Client: The target is an acetyltransferase from Gracilibacillus, with this sequence: MNTSFLSTERLIMCNYSEQDFDFVYSLLSDPLVMRYIGDGSIRDKKGAEDFLHWNFQMYQLGTDYGLKKLIRQTDQQPIGHAGLIPQMIDAKEELELGYWIVRDQWGKGYATEAAQSLKSYAVQELDRRRLIALIHQANHASASVARKLGMRFDKVITLDGQSVHVYATVVSHD

The starting minibinder is: MKKHIEILKKGRDYILTEEEKKEFFEDLEKYKKDYAYIAVEYLRIFGEQFSEEERKIIAKFAEKNRPEFFRL

Here is the predicted structure of the unmutated complex.
């Protein structure tokens, strides 16, 4: 589980393992991190276990799928996760790009750096040129990241009673 | 779950047998949210092998059973 999936200037991406429970729980129990995720509630330890379990299932589905731990190269600290997730949105198969950074590391460009690397990988290695991001309507920071990746607002959908903005890559013919 | 992942790895040129389709639908009913992502990938890879009605069932299943904690 320590095999690198991708590397960036400052980050290494790799799969989570059971040893990452405390880090995952620290993310999922932080109300500012969770504010725009699902119904906005934090998760307890069972919820963190469920998150890891679902993520491990995603890894089984394909090595390119699931949320990968982001490790800062300078000090080997986990600072978040990002990844590619198959989704069904309005009866259409989509590939979602997700990115989460621990609260005290916001504003340093890590989300954009991780997400750009994943976008490039999806296009170049998977030939998946259309990616989406599912962004709560009030989550302006996440929307800013999506726009920096060249994504544009596509539509509004309702997920679990919440208005969610779909941002999508603009991949047209040459 | 492992059987369906192995079938998915065969790729879009693989032709599902009627028994494989039957087992897939039975497993969706039985395992619910554990199979949401498998359902997405079956439509992406094998969607042309399903009827329009079957595709609607699979898509609705995947949307209904989406884990909420993967959204941003």
């Amino acid at each position: 589980m320590n095999t690198s999936f991708l590397s960036t200037e400052r980050l290494i991406m790799c799969n989570y393992s059971e040893q990452d429970f405390d880090f995952v729980y620290s993310l999922l129990s932080d109300p500012l991190v969770m504010r725009y995720i699902g119904d906005g509630s934090i998760r307890d330890k069972k919820g963190a276990e469920d998150f890891l379990h679902w993520n491990f299932q995603m890894y089984q589905l394909g090595t390119d799928y699931g949320l990968k731990k982001l490790i800062r190269q300078t000090d080997q600290q986990p600072i978040g996760h990002a990844g590619l997730i198959p989704q069904m949105i309005d009866a259409k198969e989509e590939l979602e790009l997700g990115y989460w950074i621990v609260r005290d590391q916001w504003g340093k460009g890590y989300a954009t750096e991780a997400a750009q690397s994943l976008k490039s990988y999806a296009v170049q290695e998977l030939d998946r040129r259309r990616l989406i991001a599912l962004i709560h309507q009030a989550n302006h920071a996440s929307a800013s990241v999506a726009r920096k990746l060249g994504m544009r607002f596509d539509k509004v959908i309702t997920l679990d009673g919440q208005s969610v903005h779909v941002y999508a890559t603009v991949v047209s013919h040459d | 779950m492992k059987k369906h992942i192995e079938i998915l790895k065969k790729g879009r040129d693989y032709i599902l047998t009627e028994e494989e389709k039957k087992e897939f639908f039975e497993d969706l009913e039985k395992y619910k949210k554990d199979y949401a992502y498998i359902a997405v990938e079956y439509l992406r890879i094998f969607g042309e092998q399903f009827s329009e009605e079957e595709r609607k069932i699979i898509a609705k299943f995947a949307e209904k059973n989406r884990p909420e904690f993967f959204r941003l």

Consultant: All structures and binding effects here are computed rather than measured, so they may be mistaken.

Client: The first mutant changes the binder's E to K at position 41, R to A at 66 and F to L at 70. What happens?

Consultant: E41 hydrogen-bonds to target Y65, R66 hydrogen-bonds to target Q87 and the M88 backbone, and F70 rests against target W54, L67 and I85. Together the substitutions are predicted to diminish binding sharply. No reliable bound structure emerges, and the blame cannot be divided.

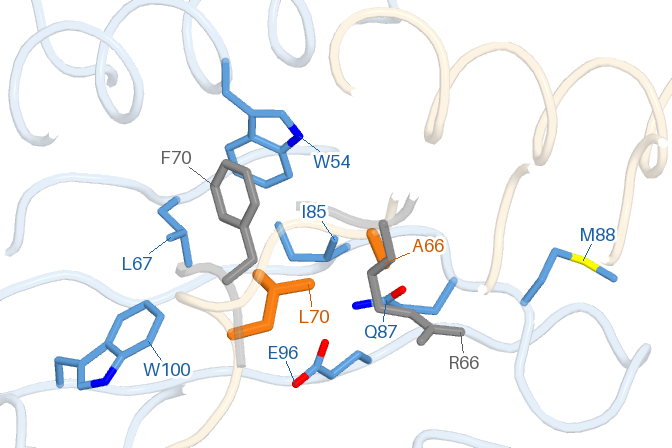
F to L at 70 and R to A at 66 near target W54, Q87 and M88, with old side chains gray, new ones orange and target residues blue. In every panel, a dashed line is a polar contact in that particular model; some don't hold up in repeat predictions, and the text doesn't count them.

Client: What about D to Q at position 27?

Consultant: D27, in the binder's second helix, has no lasting contact with the target. Predicted binding is essentially unchanged. Q27 makes none either, which probably explains the tolerance.

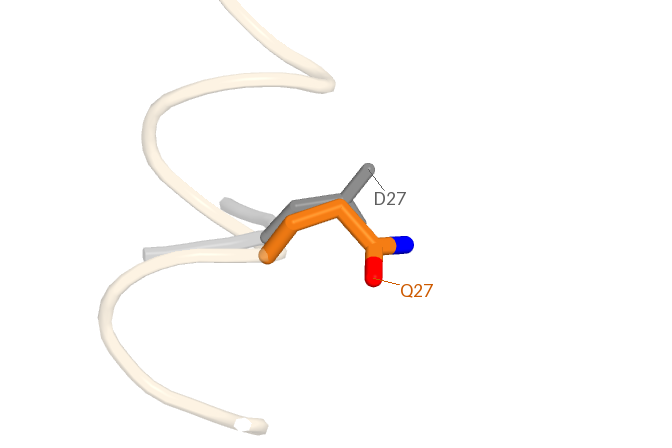
D to Q at 27, with no target residue near enough to draw.

Client: And E to Q at position 41, E to A at 68 and F to L at 69?

Consultant: Besides bonding to Y65, E41 touches target L61 and P86. In the binder's tail, E68 sits near the like-charged target D160, and F69 lies against target F51 and W54. This mutant is expected to hurt. Q41 loses Y65 and L69 leaves the aromatic pair, and either loss could outweigh removing the charge repulsion.

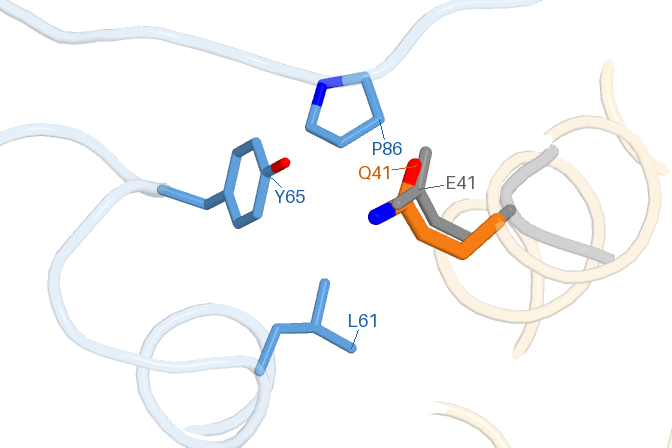
E to Q at 41, with target L61, Y65 and P86.

Client: How does R to K at position 44 fare?

Consultant: R44, in the third helix, hydrogen-bonds to target Y65 and leans on E93 and R128, despite sharing the latter's charge. The substitution is computed to be unfavorable. Lysine keeps the bond and the repulsion but no longer rests on R128, so arginine's broad, flat end may fit better.

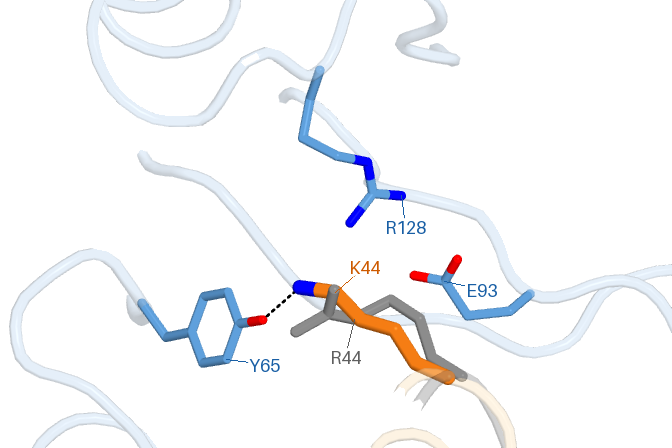
R to K at 44, with target Y65, E93 and R128.

Client: What does V to D at position 40 do?

Consultant: V40 nestles against target strand residues P86, Q87, M88 and E93. Aspartate is expected to hurt badly. The complex can no longer be modelled with confidence, probably because burying a negative charge beside E93 is costly.

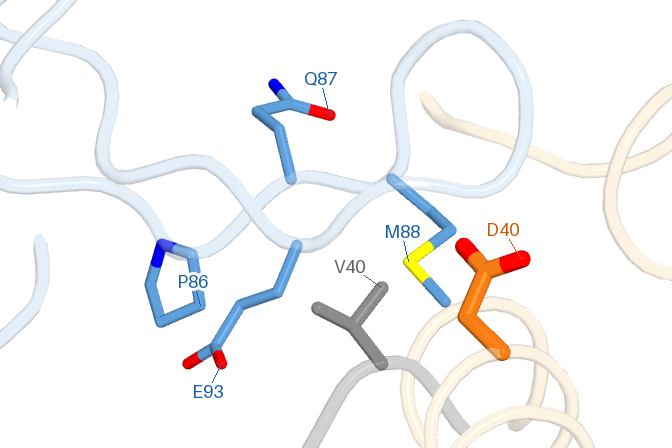
V to D at 40, with target P86, Q87, M88 and E93.

Client: And E to N at position 63?

Consultant: From the fourth helix, E63 lies against target M88 and hydrogen-bonds to the A91 backbone. The change is predicted to diminish binding greatly. N63 only grazes M88 and loses the bond, suggesting it is too short. Binder E41 also loses its hold on target Y65.

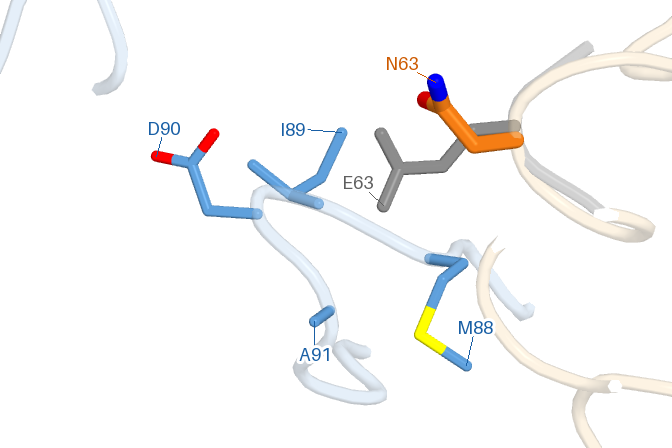
E to N at 63, with target M88, D90 and A91.

Client: What about R to F at position 71?

Consultant: R71, in the tail, touches target L159. Phenylalanine is predicted to boost binding. It settles against target I37 and W100, a hydrophobic surface that likely suits a ring better than a charge. This mutant becomes the parent sequence.

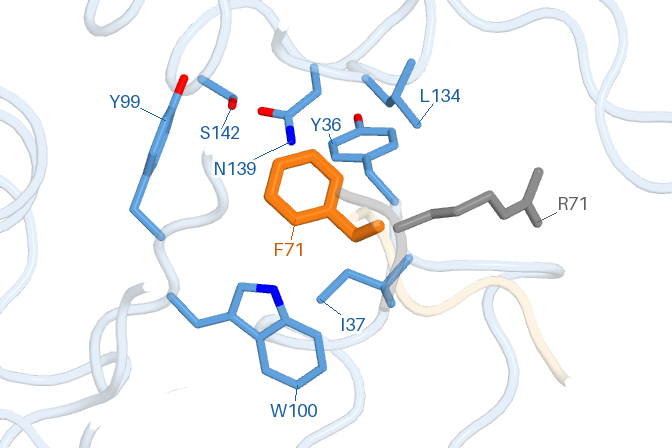
R to F at 71, with target Y36, I37, W100 and L134.

Client: Next are F to Q at position 70, F to L at 71 and L to M at 72.

Consultant: In this parent sequence, F70 touches target F51, F71 touches I37 and W100, and the L72 backbone bonds to target E96. The combination is computed to be unfavorable. M72 reaches target I135, but Q70 and L71 make only glancing contacts, and the hydrogen bonds to Y65 disappear. Losing the rings may contribute, so the parent sequence stays.

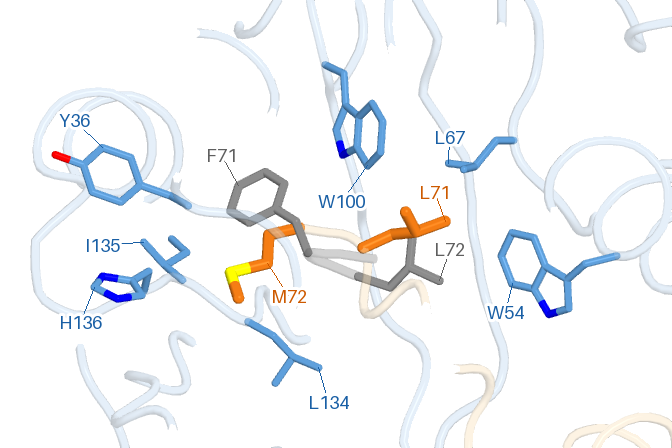
L to M at 72 and F to L at 71, with target W100, L134 and I135.

Client: And P to S at position 67?

Consultant: P67 has no persistent target contact in the parent sequence. Serine is expected neither to help nor to hurt. It touches target W54, apparently to little effect, and is not kept.

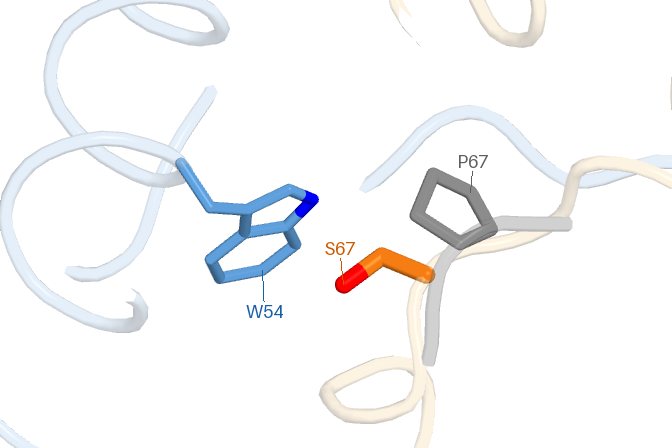
P to S at 67, with target W54.

Client: What about R to L at position 66, F to S at 69 and L to T at 72?

Consultant: R66 bonds to target Q87 and the M88 backbone, F69 now just brushes target G38 and R43, and L72 has its backbone bond to E96. These substitutions are predicted to diminish binding. S69 gains a backbone bond to target D160, and T72 bonds to target Y99, L134, N139 and S142, but L66 offers only nonpolar contact with Q87 and M88. The new bonds may not repay what is lost, though no single cause is isolated.

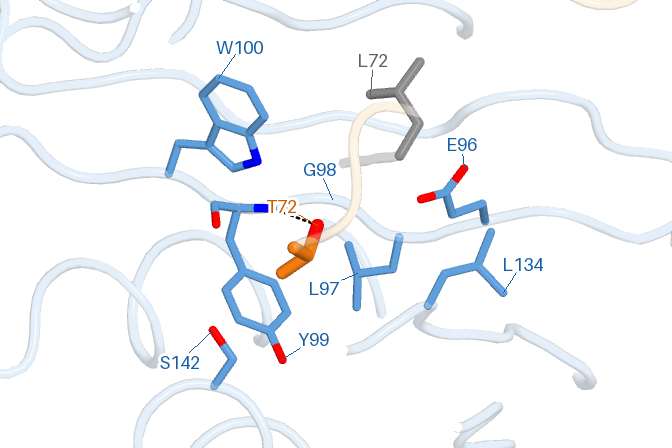
L to T at 72, with the old binder overlaid on the new pose beside target G98, Y99, L134 and S142.

Client: How about L to I at position 72?

Consultant: L72, the binder's last residue, meets target E96 through its backbone. The computed effect is neutral. I72 lies against target G98 and Y99, perhaps an even exchange, and leucine stays.

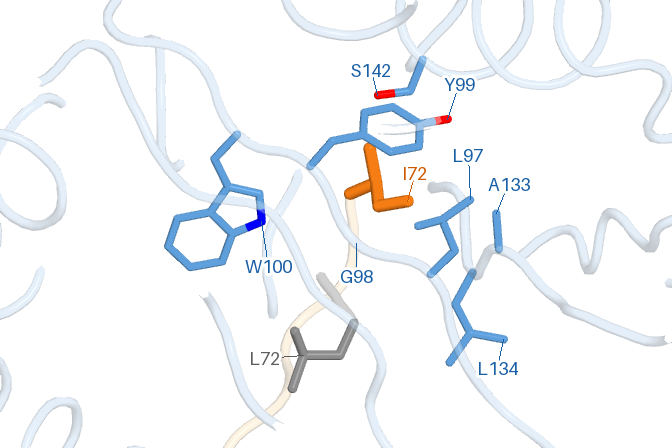
L to I at 72, with the old binder overlaid on the new pose beside target G98, Y99 and W100.

Client: And L to M at position 43, P to S at 67 and E to S at 68?

Consultant: Binder L43 rests on target M88, P67 has no stable partner, and E68 skims target R43. This mutant is expected to help. M43 stays on M88, S67 touches W54, and S68 lightly meets target R43 and D160. Flexible methionine may fit better, or losing a negative charge near D160 may matter. Neither is isolated, and serine at 67 alone was neutral. All three substitutions enter the parent sequence.

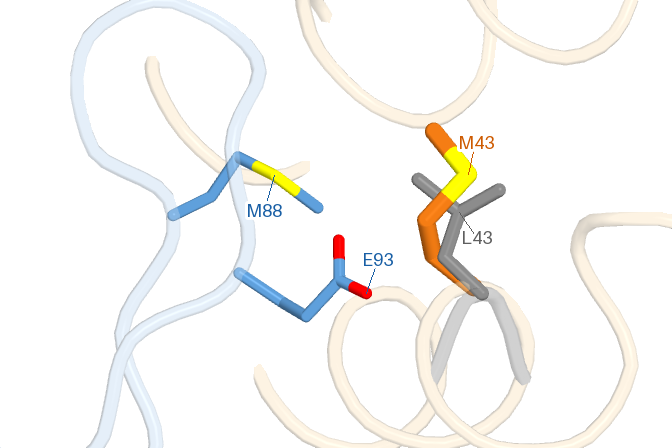
L to M at 43, with target M88 and E93.

Client: What about M to E at position 43, A to E at 59 and F to W at 71?

Consultant: M43 and A59 both touch target M88, and A59 also meets A91. F71 now lies on target G98 and Y99, its backbone bonded to E96. The set is computed to be strongly unfavorable. Both glutamates remain against M88, W71 moves toward target I37, L159 and V164, and the bonds to Y65 vanish. Charges crowding the nonpolar M88 are a plausible cause, but tryptophan could contribute.

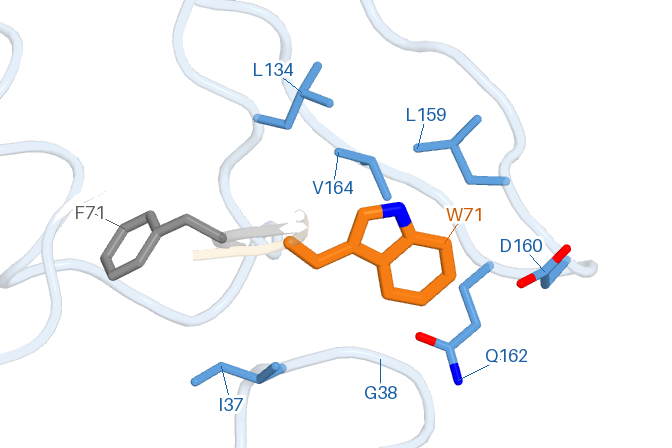
F to W at 71, with target I37, L159, D160 and V164.

Client: And I to L at position 58, F to D at 69 and L to I at 72?

Consultant: I58 has no regular target contact. In the current parent sequence, F69 lies against target D50, F51 and W54, while L72 touches target Y36 and I37 and shares a backbone bond with L134. Predicted binding hardly moves. L58 stays clear of the target, I72 keeps I37, and D69 forms a salt bridge with target R43 that may offset the lost ring. None is carried forward.

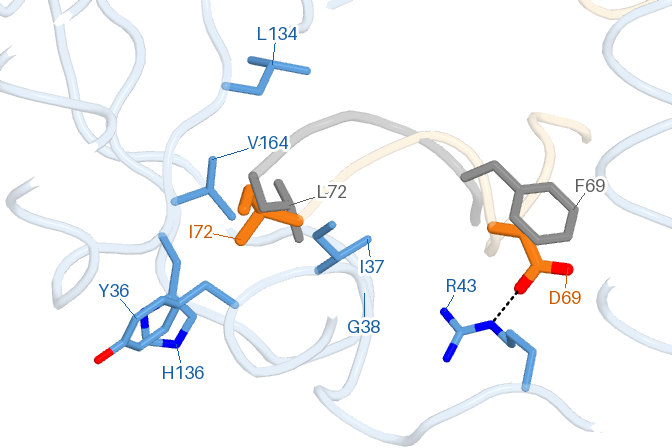
L to I at 72 and F to D at 69, with target Y36, I37 and R43.

Client: What about L to I at position 72 alone, in this parent sequence?

Consultant: L72 starts from those same contacts with Y36, I37 and L134. The substitution is expected to make little difference. I72 shifts to target G98 and Y99, suggesting the tail has several comparable resting places. Leucine stays.

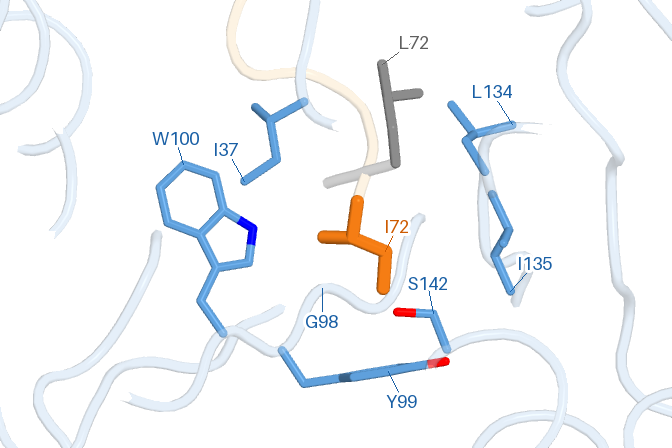
L to I at 72, with target I37, G98, Y99 and L134.

Client: Which design is best overall?

Consultant: The one with L to M at 43, P to S at 67, E to S at 68 and R to F at 71. It is predicted to bind better than the start, with a confidently modelled interface: MKKHIEILKKGRDYILTEEEKKEFFEDLEKYKKDYAYIAVEYMRIFGEQFSEEERKIIAKFAEKNRSSFFFL

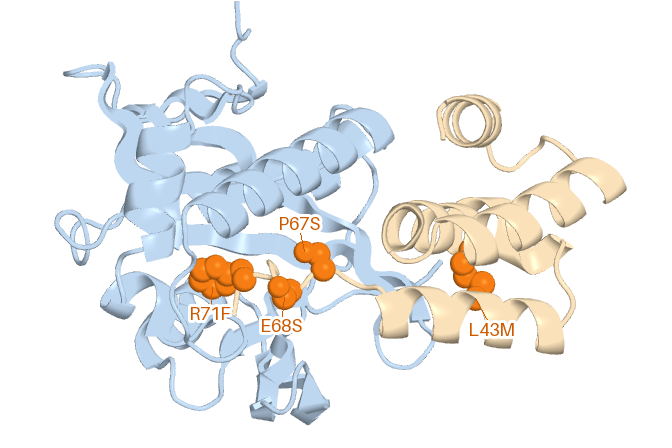
The final complex, with the target pale blue, the binder pale orange and side chains that differ from the start as orange spheres.

Client: So what does this target want from a binder?

Consultant: The predictions favor nonpolar cover around target P86 and M88, supplied by binder V40, M43, A59 and A62. They also favor long polar side chains around that patch: E41 and R44 bonding to target Y65, and E63 and R66 reaching the target backbone from M88 to A91. Binder I5 and Y37 add contact with the target helix spanning W54 to L61, though neither is varied here.

In the tail, phenylalanine is favored over arginine at 71, and the best design keeps F70 and has serines at 67 and 68. Position 72 accepts leucine or isoleucine, and 69 can be aspartate in at least one combination. Tail contacts shift between models, so their exact partners are less certain.

The predictions argue against aspartate at 40, lysine at 44 and asparagine at 63. Less firmly, because the evidence comes from combined substitutions, they discourage acids at 43 and 59 and replacing E41 or R66.